Mutations in a minibinder against ribosomal protein uS19

Our target is the small ribosomal subunit protein uS19 from the DPANN group.

Target sequence: MAKKKFNYQGKTVEELKALSRKEYMDLLPSRIRRSLRRGLSDQQKNLLANIKKAQESGSDKPVRTHVRDMPILPEMIGAKVSIYSGKEFSPPIEIKPEMLGCYLGEFMLTRKPIKHSSPGVGATRSSLFVPVR

Starting binder sequence: SDDDEERVRVFPEVRVDGEEIYVLMLVMFTRHQLRIYIVDEKGEVYFYSERLESRRDRREAAREIRRLLRLIENDPDLRRQYRRLLRILRRLQ

Structure prediction before any mutation:
């Protein structure tokens, strides 16, 4: 987890999530802003609707999706999403505010190329990478 | 702008507490910022971000790139990504 309090262009997470699409478009990278101006595909719109529904119901179940080209938008923050890799759904990820400016498919985990006999049960998580900032 | 952004995406085998696991590492580098995401097998996302405004900032960013290089330096399937991370390291110095 980043050690600094999250701030995106002067806004907190709650402020970002309260913005309409027209309002947050200007805060996103130009590539994503251009894509949003063209309009989201039906599949992208369906993903957002499913995320909203899951968040409103308080469901712990991740939203499964094939839509890898979905830009990460403020309204998706906090959602748990499992992305189809072409063979299976990846472990669910929680959309974090720091992921703004990315596409959803950039966080897709693929299946391990080498089988390990231990599934990691009982393995203590050491820091894989924890920035001290 | 988007033109200057370097993106490196790797799936190294990383040894944690004596166990090999797979992670996703995504490095996004521009003139003004370094962002690193690490995603583990459980889907946990670890984030590092450094604005590149001072020599101290660039030194901190270089330290993190060196850590990533060490994680993948002996992985023959990741040689291309190793070279891309080396390029980022040189631009930080």
């Amino acid at each position: 987890m980043a050690k600094k309090k999250f701030n995106y262009q002067g806004k907190t997470v709650e402020e970002l999530k309260a913005l309409s699409r027209k309002e947050y478009m200007d805060l996103l990278p130009s590539r994503i802003r251009r894509s949003l101006r063209r309009g989201l595909s039906d599949q992208q719109k369906n993903l957002l609707a499913n995320i909203k529904k899951a968040q409103e119901s308080g469901s712990d179940k991740p939203v499964r999706t094939h839509v890898r080209d979905m830009p990460i938008l403020p309204e998706m923050i906090g959602a748990k999403v499992s992305i189809y890799s072409g063979k299976e759904f990846s472990p669910p990820i929680e959309i974090k505010p720091e992921m703004l400016g990315c596409y959803l498919g950039e966080f897709m985990l693929t299946r391990k190329p080498i089988k390990h006999s231990s599934p990691g049960v009982g393995a203590t998580r050491s820091s894989l990478f924890v920035p001290v900032r | 702008s988007d033109d200057d952004e370097e993106r490196v995406r790797v799936f190294p085998e990383v040894r944690v507490d004596g166990e090999e696991i797979y992670v996703l590492m995504l490095v996004m580098f521009t003139r003004h910022q370094l962002r690193i995401y690490i995603v583990d097998e459980k889907g946990e996302v670890y984030f590092y971000s450094e604005r590149l405004e001072s020599r101290r900032d660039r030194r901190e960013a270089a330290r993190e790139i060196r850590r990533l290089l060490r994680l993948i330096e002996n992985d023959p399937d990741l040689r291309r990504q190793y070279r891309r991370l080396l390029r980022i390291l040189r631009r930080l110095q």

All the structures and binding outcomes here are computed predictions, not measurements.

We begin with Phe11Glu, in a binder loop where phenylalanine rests against the target's Leu109. Here's my read on the prediction: probably a large gain in affinity. Glutamate keeps that contact and hydrogen-bonds to the target's Thr110 and the backbone of Arg111, while the binder shifts its pose. This target loop seems to reward a hydrogen-bonding partner, which a phenyl ring cannot supply. The design becomes our reference, the best so far, on which we build.

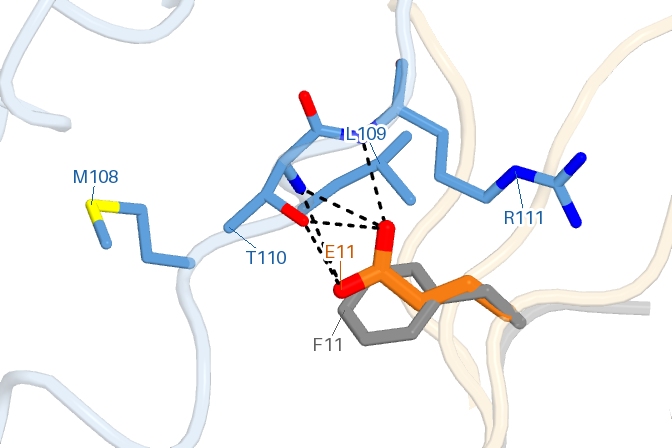
Phe11Glu, with the old side chain gray, the new one orange, and target residues Met108 to Arg111 blue. Each close-up shows one of several predicted models, with close polar atoms joined by dashes; some don't hold up in repeat predictions, and the text doesn't count them.

Asp2Thr changes a loop residue that grazes the target's Ser30. The predicted verdict is essentially unchanged binding. Threonine finds no lasting partner, suggesting that the original contact matters little. We keep aspartate.

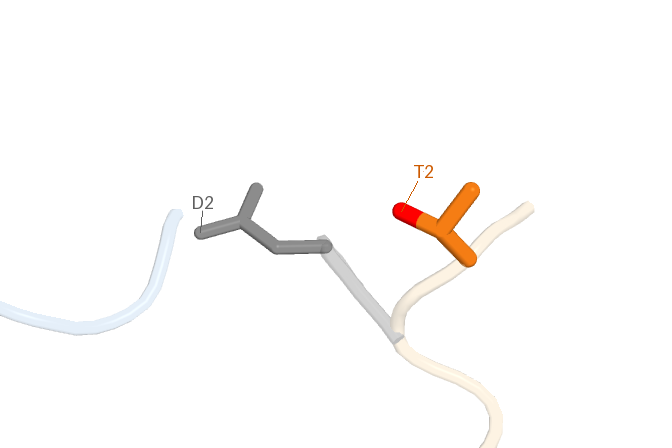
Asp2Thr, with the old binder laid onto the new pose and no target residue near enough to draw.

Phe47Val shrinks a strand residue lying against the target's Glu98. The variant is predicted to preserve affinity. Valine still reaches that glutamate, so the ring looks dispensable, but the reference stays as it is.

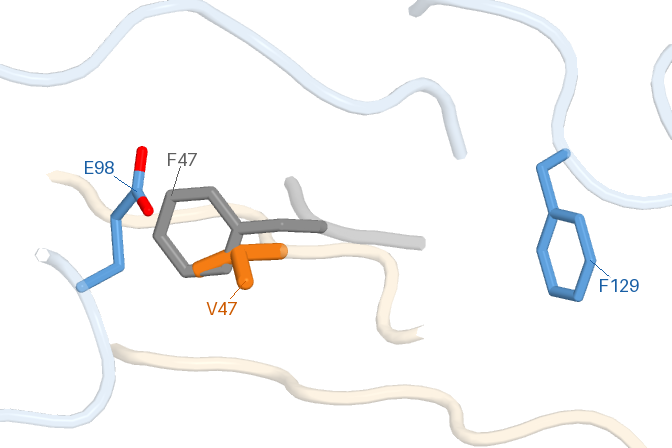
Phe47Val beside target residues Glu98 and Phe129.

Now take two strand mutations, Glu13His and Leu26His. The glutamate has no steady partner, while the leucine touches the target's Phe107. My read on this prediction is probably a large loss in affinity. The pose shifts, His13 meets the target's Ile114, and His26 trades the phenylalanine for a hydrogen bond to the target's Glu106. Giving up hydrophobic packing is a plausible cause, though we cannot separate the mutations. Neither is kept.

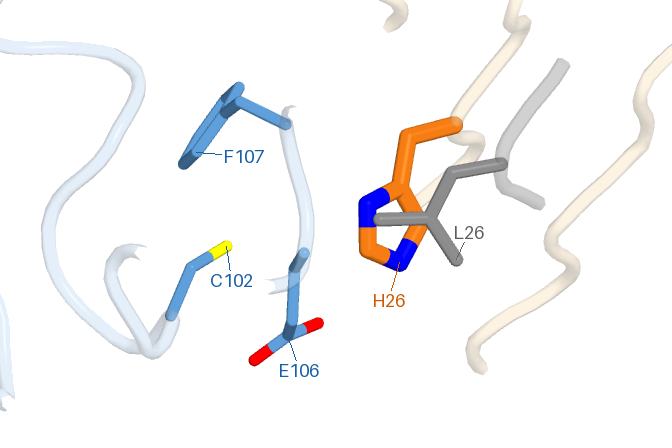
Leu26His with target residues Cys102, Glu106 and Phe107.

Asp2Glu lengthens the loop side chain that brushes the target's Ser30. The computed verdict is about the same binding. Glutamate now hydrogen-bonds to that serine, but such a bond may gain little over bonding to water. The reference stands.

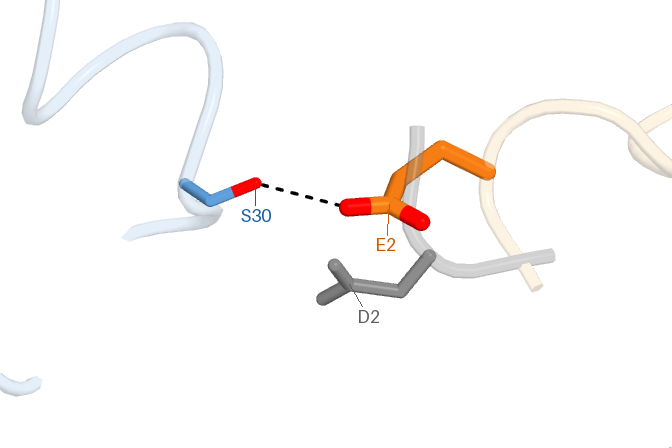
Asp2Glu near target Ser30, with the old binder laid onto the new pose.

Next we pair Asp40Tyr with Leu71Met. The aspartate, on a strand, lightly touches the target's Leu109 and Arg125; the leucine, in the helix, has no steady target contact. This variant is predicted to lower affinity sharply. It has no reliable pose, so we have no new contacts to interpret. Tyrosine may be too bulky here, but either mutation could be responsible, and we drop both.

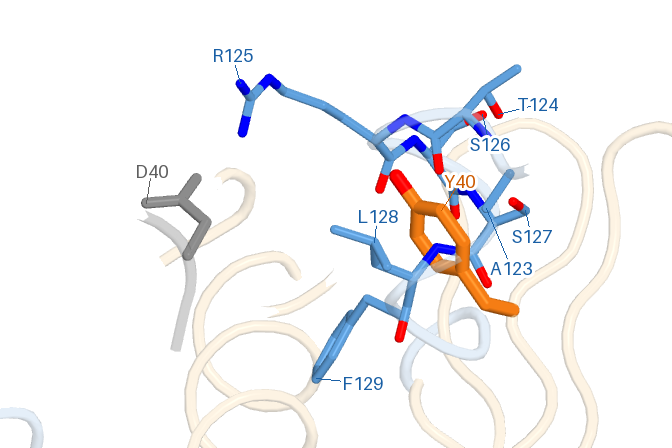
Asp40Tyr laid onto the earlier design's pose, beside target residues Ala123 to Phe129.

Glu13Gln and Arg15Lys alter two strand residues without lasting target contacts. I read the prediction as probably no real difference. Gln13 stays unengaged, while Lys15 bonds to the backbone of the target's Pro119 and touches its Gly122. Perhaps that glycine-rich loop is too flexible to repay the contact. We keep the reference.

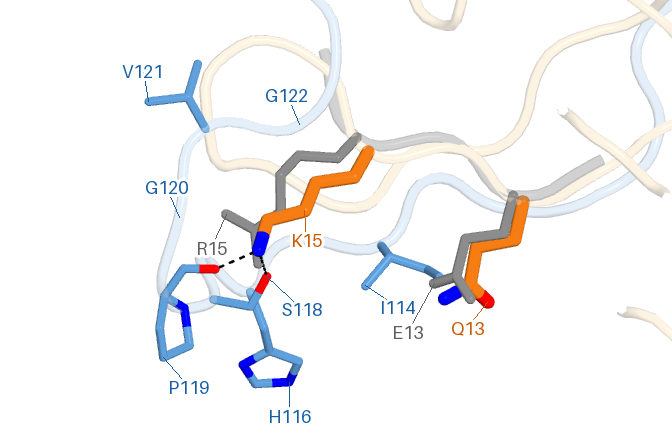
Arg15Lys and Glu13Gln with target residues including Ile114, Pro119 and Gly122.

Consider Tyr37Val with Arg51Gln. The strand tyrosine lies against the target's Glu98, Met99, Cys102 and Phe107, bonding to the glutamate's backbone; the loop arginine has no steady partner. The predicted verdict is improved binding. Val37 gives up the hydrogen bond and the cysteine but keeps the other contacts, and Gln51 meets the target's Lys4 and hydrogen-bonds to its Asn7. A compact hydrophobic group may suffice at 37, and a neutral amide may suit a lysine neighbor better than arginine does. We cannot credit either alone, and both enter the new reference.

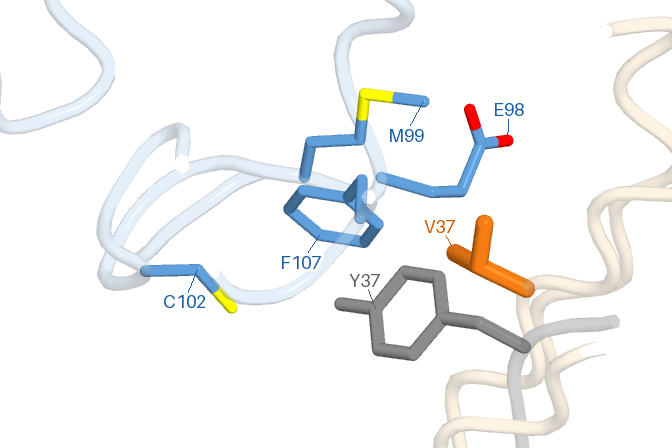
Tyr37Val among target residues Glu98, Met99, Cys102 and Phe107.

Tyr22Glu comes with Gln51Leu. The strand tyrosine spans the target's Leu109, Arg111, Lys112 and Pro113 and hydrogen-bonds to the arginine; the glutamine has the contacts we just saw. The variant is modelled as affinity-lowering. Glu22 forms a salt bridge with the target's Arg111 but loses the wider packing. Leu51 touches the target's Asn7 without hydrogen-bonding to it, and bonds to the target's Lys4 through backbone. The new interactions apparently fail to repay the losses at one or both sites, so we keep neither mutation.

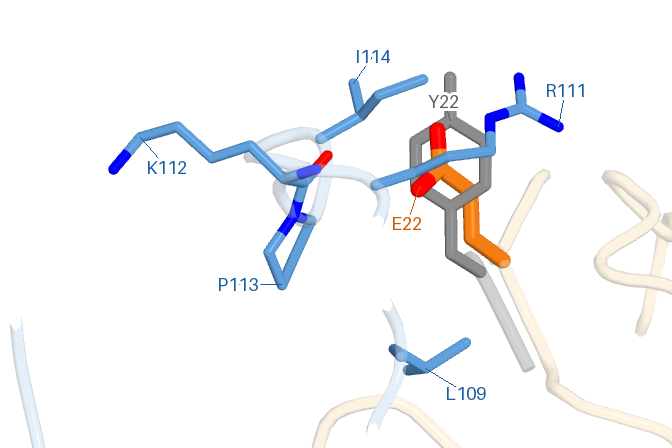
Tyr22Glu with target residues Leu109 and Arg111 to Ile114.

Arg35Thr shortens a strand residue that touches the target's Phe6, Tyr8 and Glu98 and bonds to the target backbone at Glu98 and Leu100. Here's my read on the prediction: probably a loss in affinity. Threonine retains only the packing against the glutamate, presumably because it is too short to reach the rest. Arginine stays.

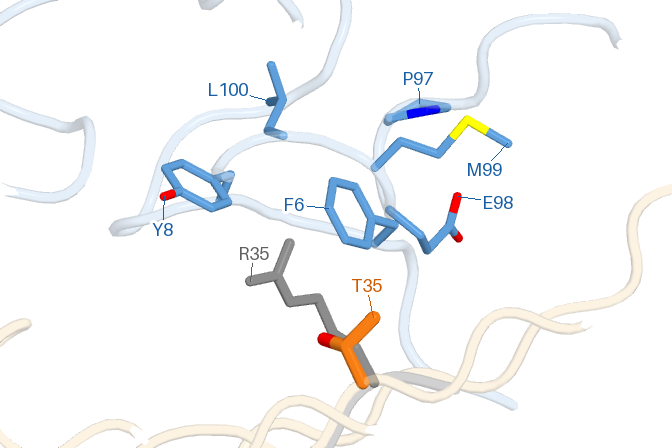
Arg35Thr with target residues Phe6, Tyr8 and Pro97 to Leu100.

Arg35Tyr puts a ring in place of that same arginine, with its packing and backbone bonds. The computed verdict is greatly reduced binding. No dependable pose emerges to explain it. Taken with threonine, though, it suggests that this site needs arginine's flexible reach and hydrogen-bond donors, so we retain them.

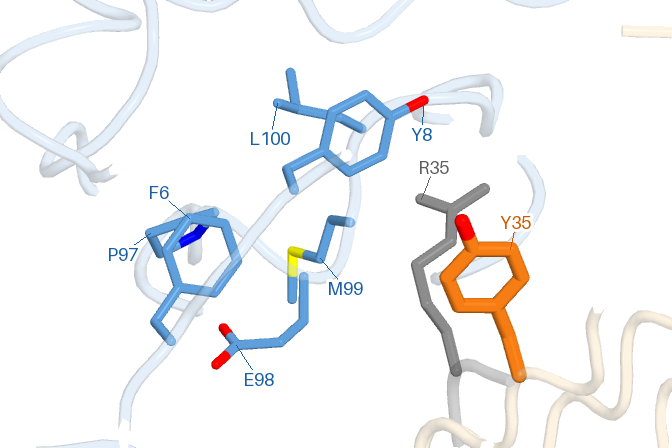
Arg35Tyr with target residues Phe6, Tyr8 and Pro97 to Leu100.

Phe47Pro revisits the strand phenylalanine, which now lies against the target's Lys96 and Glu98. This variant is predicted to enhance affinity. Proline touches the same residues, so the contacts don't explain the gain. Since valine made no real difference in an earlier reference, I suspect proline's restricted backbone more than its size. This becomes the reference.

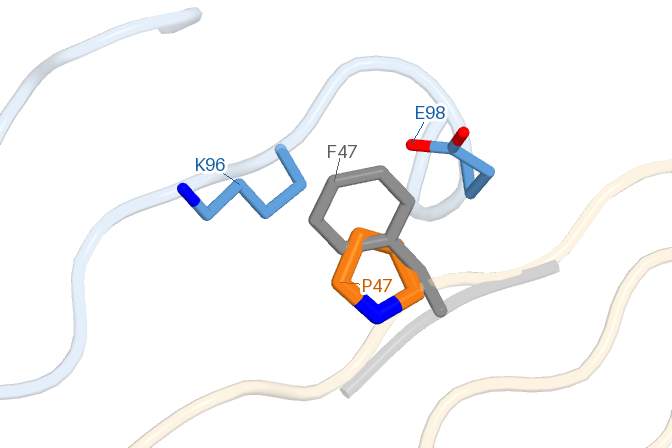
Phe47Pro beside target residues Lys96 and Glu98.

Glu13Lys and Glu20Asp both sit on strands. Glu13 now skims the target's Arg111, Ser117 and Gly120, and Glu20 rests on the target's Pro119. My reading of the prediction is probably no real change. Lys13 reaches the target's Ile114, while Asp20 only brushes that residue and nearby His116. Small gains and losses may cancel, and we adopt neither mutation.

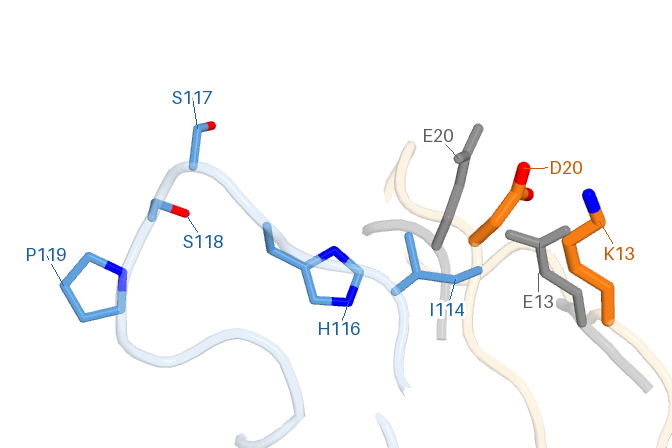
Glu13Lys and Glu20Asp with target residues Ile114 and His116 to Pro119.

Arg15Leu replaces a strand residue whose backbone now pairs with the target backbone at Val121 and Ala123. The predicted verdict is much the same binding. Leucine holds no steady contact, which suggests that this pairing contributes little. The reference is unchanged.

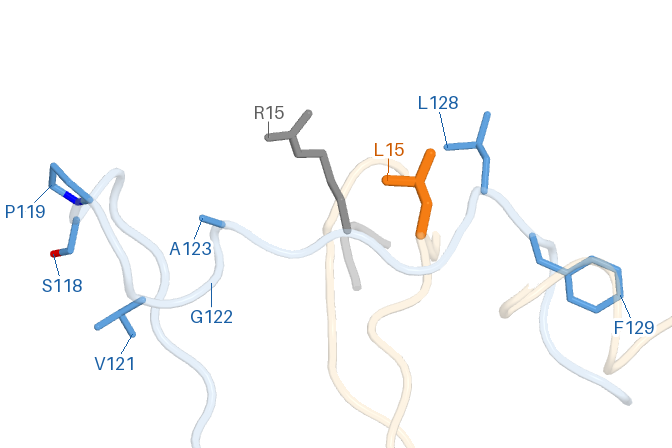
Arg15Leu with target residues including Val121, Gly122 and Ala123.

Val14Ile and Glu53Gln change a strand valine that grazes the target's Val121 and Leu128, and a loop glutamate salt-bridged to the target's Lys4. The variant is modelled as affinity-preserving. Neither new residue has a lasting partner, so even that salt bridge appears expendable. We carry neither forward.

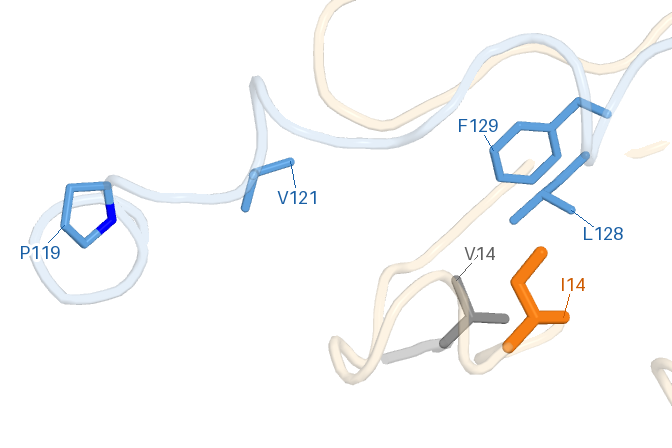
Val14Ile with target residues Pro119, Val121, Leu128 and Phe129.

Glu13Gln returns with Arg67Val. The strand glutamate skims the target loop as before, and the helix arginine brushes the target's Ser126 and Ser127. I read this prediction as probably no real difference. Gln13 just reaches the target's Val132 and Val67 has no steady contact, consistent with both positions being peripheral. The reference holds.

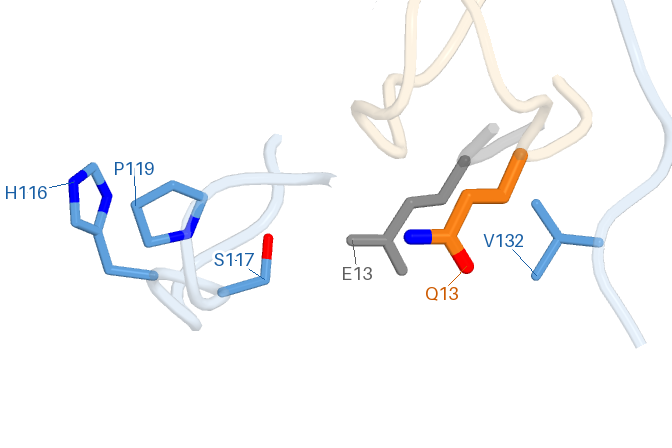
Glu13Gln with target residues His116, Ser117, Pro119 and Val132.

The best design overall combines Phe11Glu, Tyr37Val, Phe47Pro and Arg51Gln. Its interface is confidently modelled, and it is predicted to bind far better than the start.

Final binder sequence: SDDDEERVRVEPEVRVDGEEIYVLMLVMFTRHQLRIVIVDEKGEVYPYSEQLESRRDRREAAREIRRLLRLIENDPDLRRQYRRLLRILRRLQ

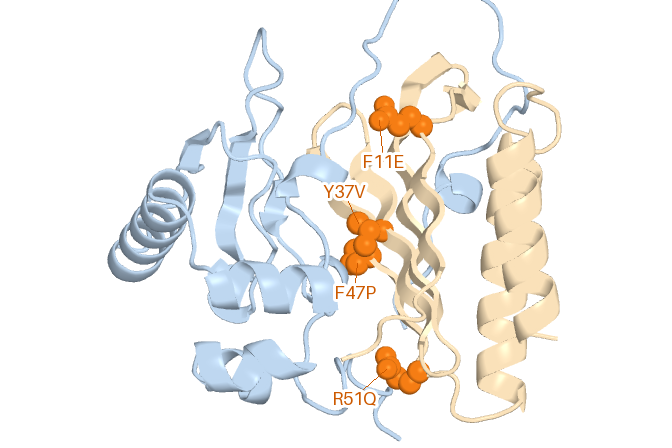
The final complex, with the target pale blue, the binder pale orange, and side chains that differ from the start as orange spheres.

So what does this target want? The predictions most clearly favor side chains that hydrogen-bond to its backbone: glutamate at binder position 11, facing the target's Thr110 and Arg111, and arginine at 35, facing its Glu98 and Leu100. They also favor proline at 47. With less certainty, because the mutations came in pairs, they favor the binder's hydrophobic Leu26 and Val37 around the target's Phe107, a broad tyrosine ring at 22, and a neutral, polar glutamine at 51.

The predictions argue against threonine or tyrosine at 35, and against the pairs that put histidines at 13 and 26, tyrosine at 40 with methionine at 71, or glutamate at 22 with leucine at 51. They give little reward for extra hydrogen bonds from binder positions 2 and 15, so the priority is to preserve the backbone bonds from Glu11 and Arg35 and the hydrophobic packing across the binder's sheet.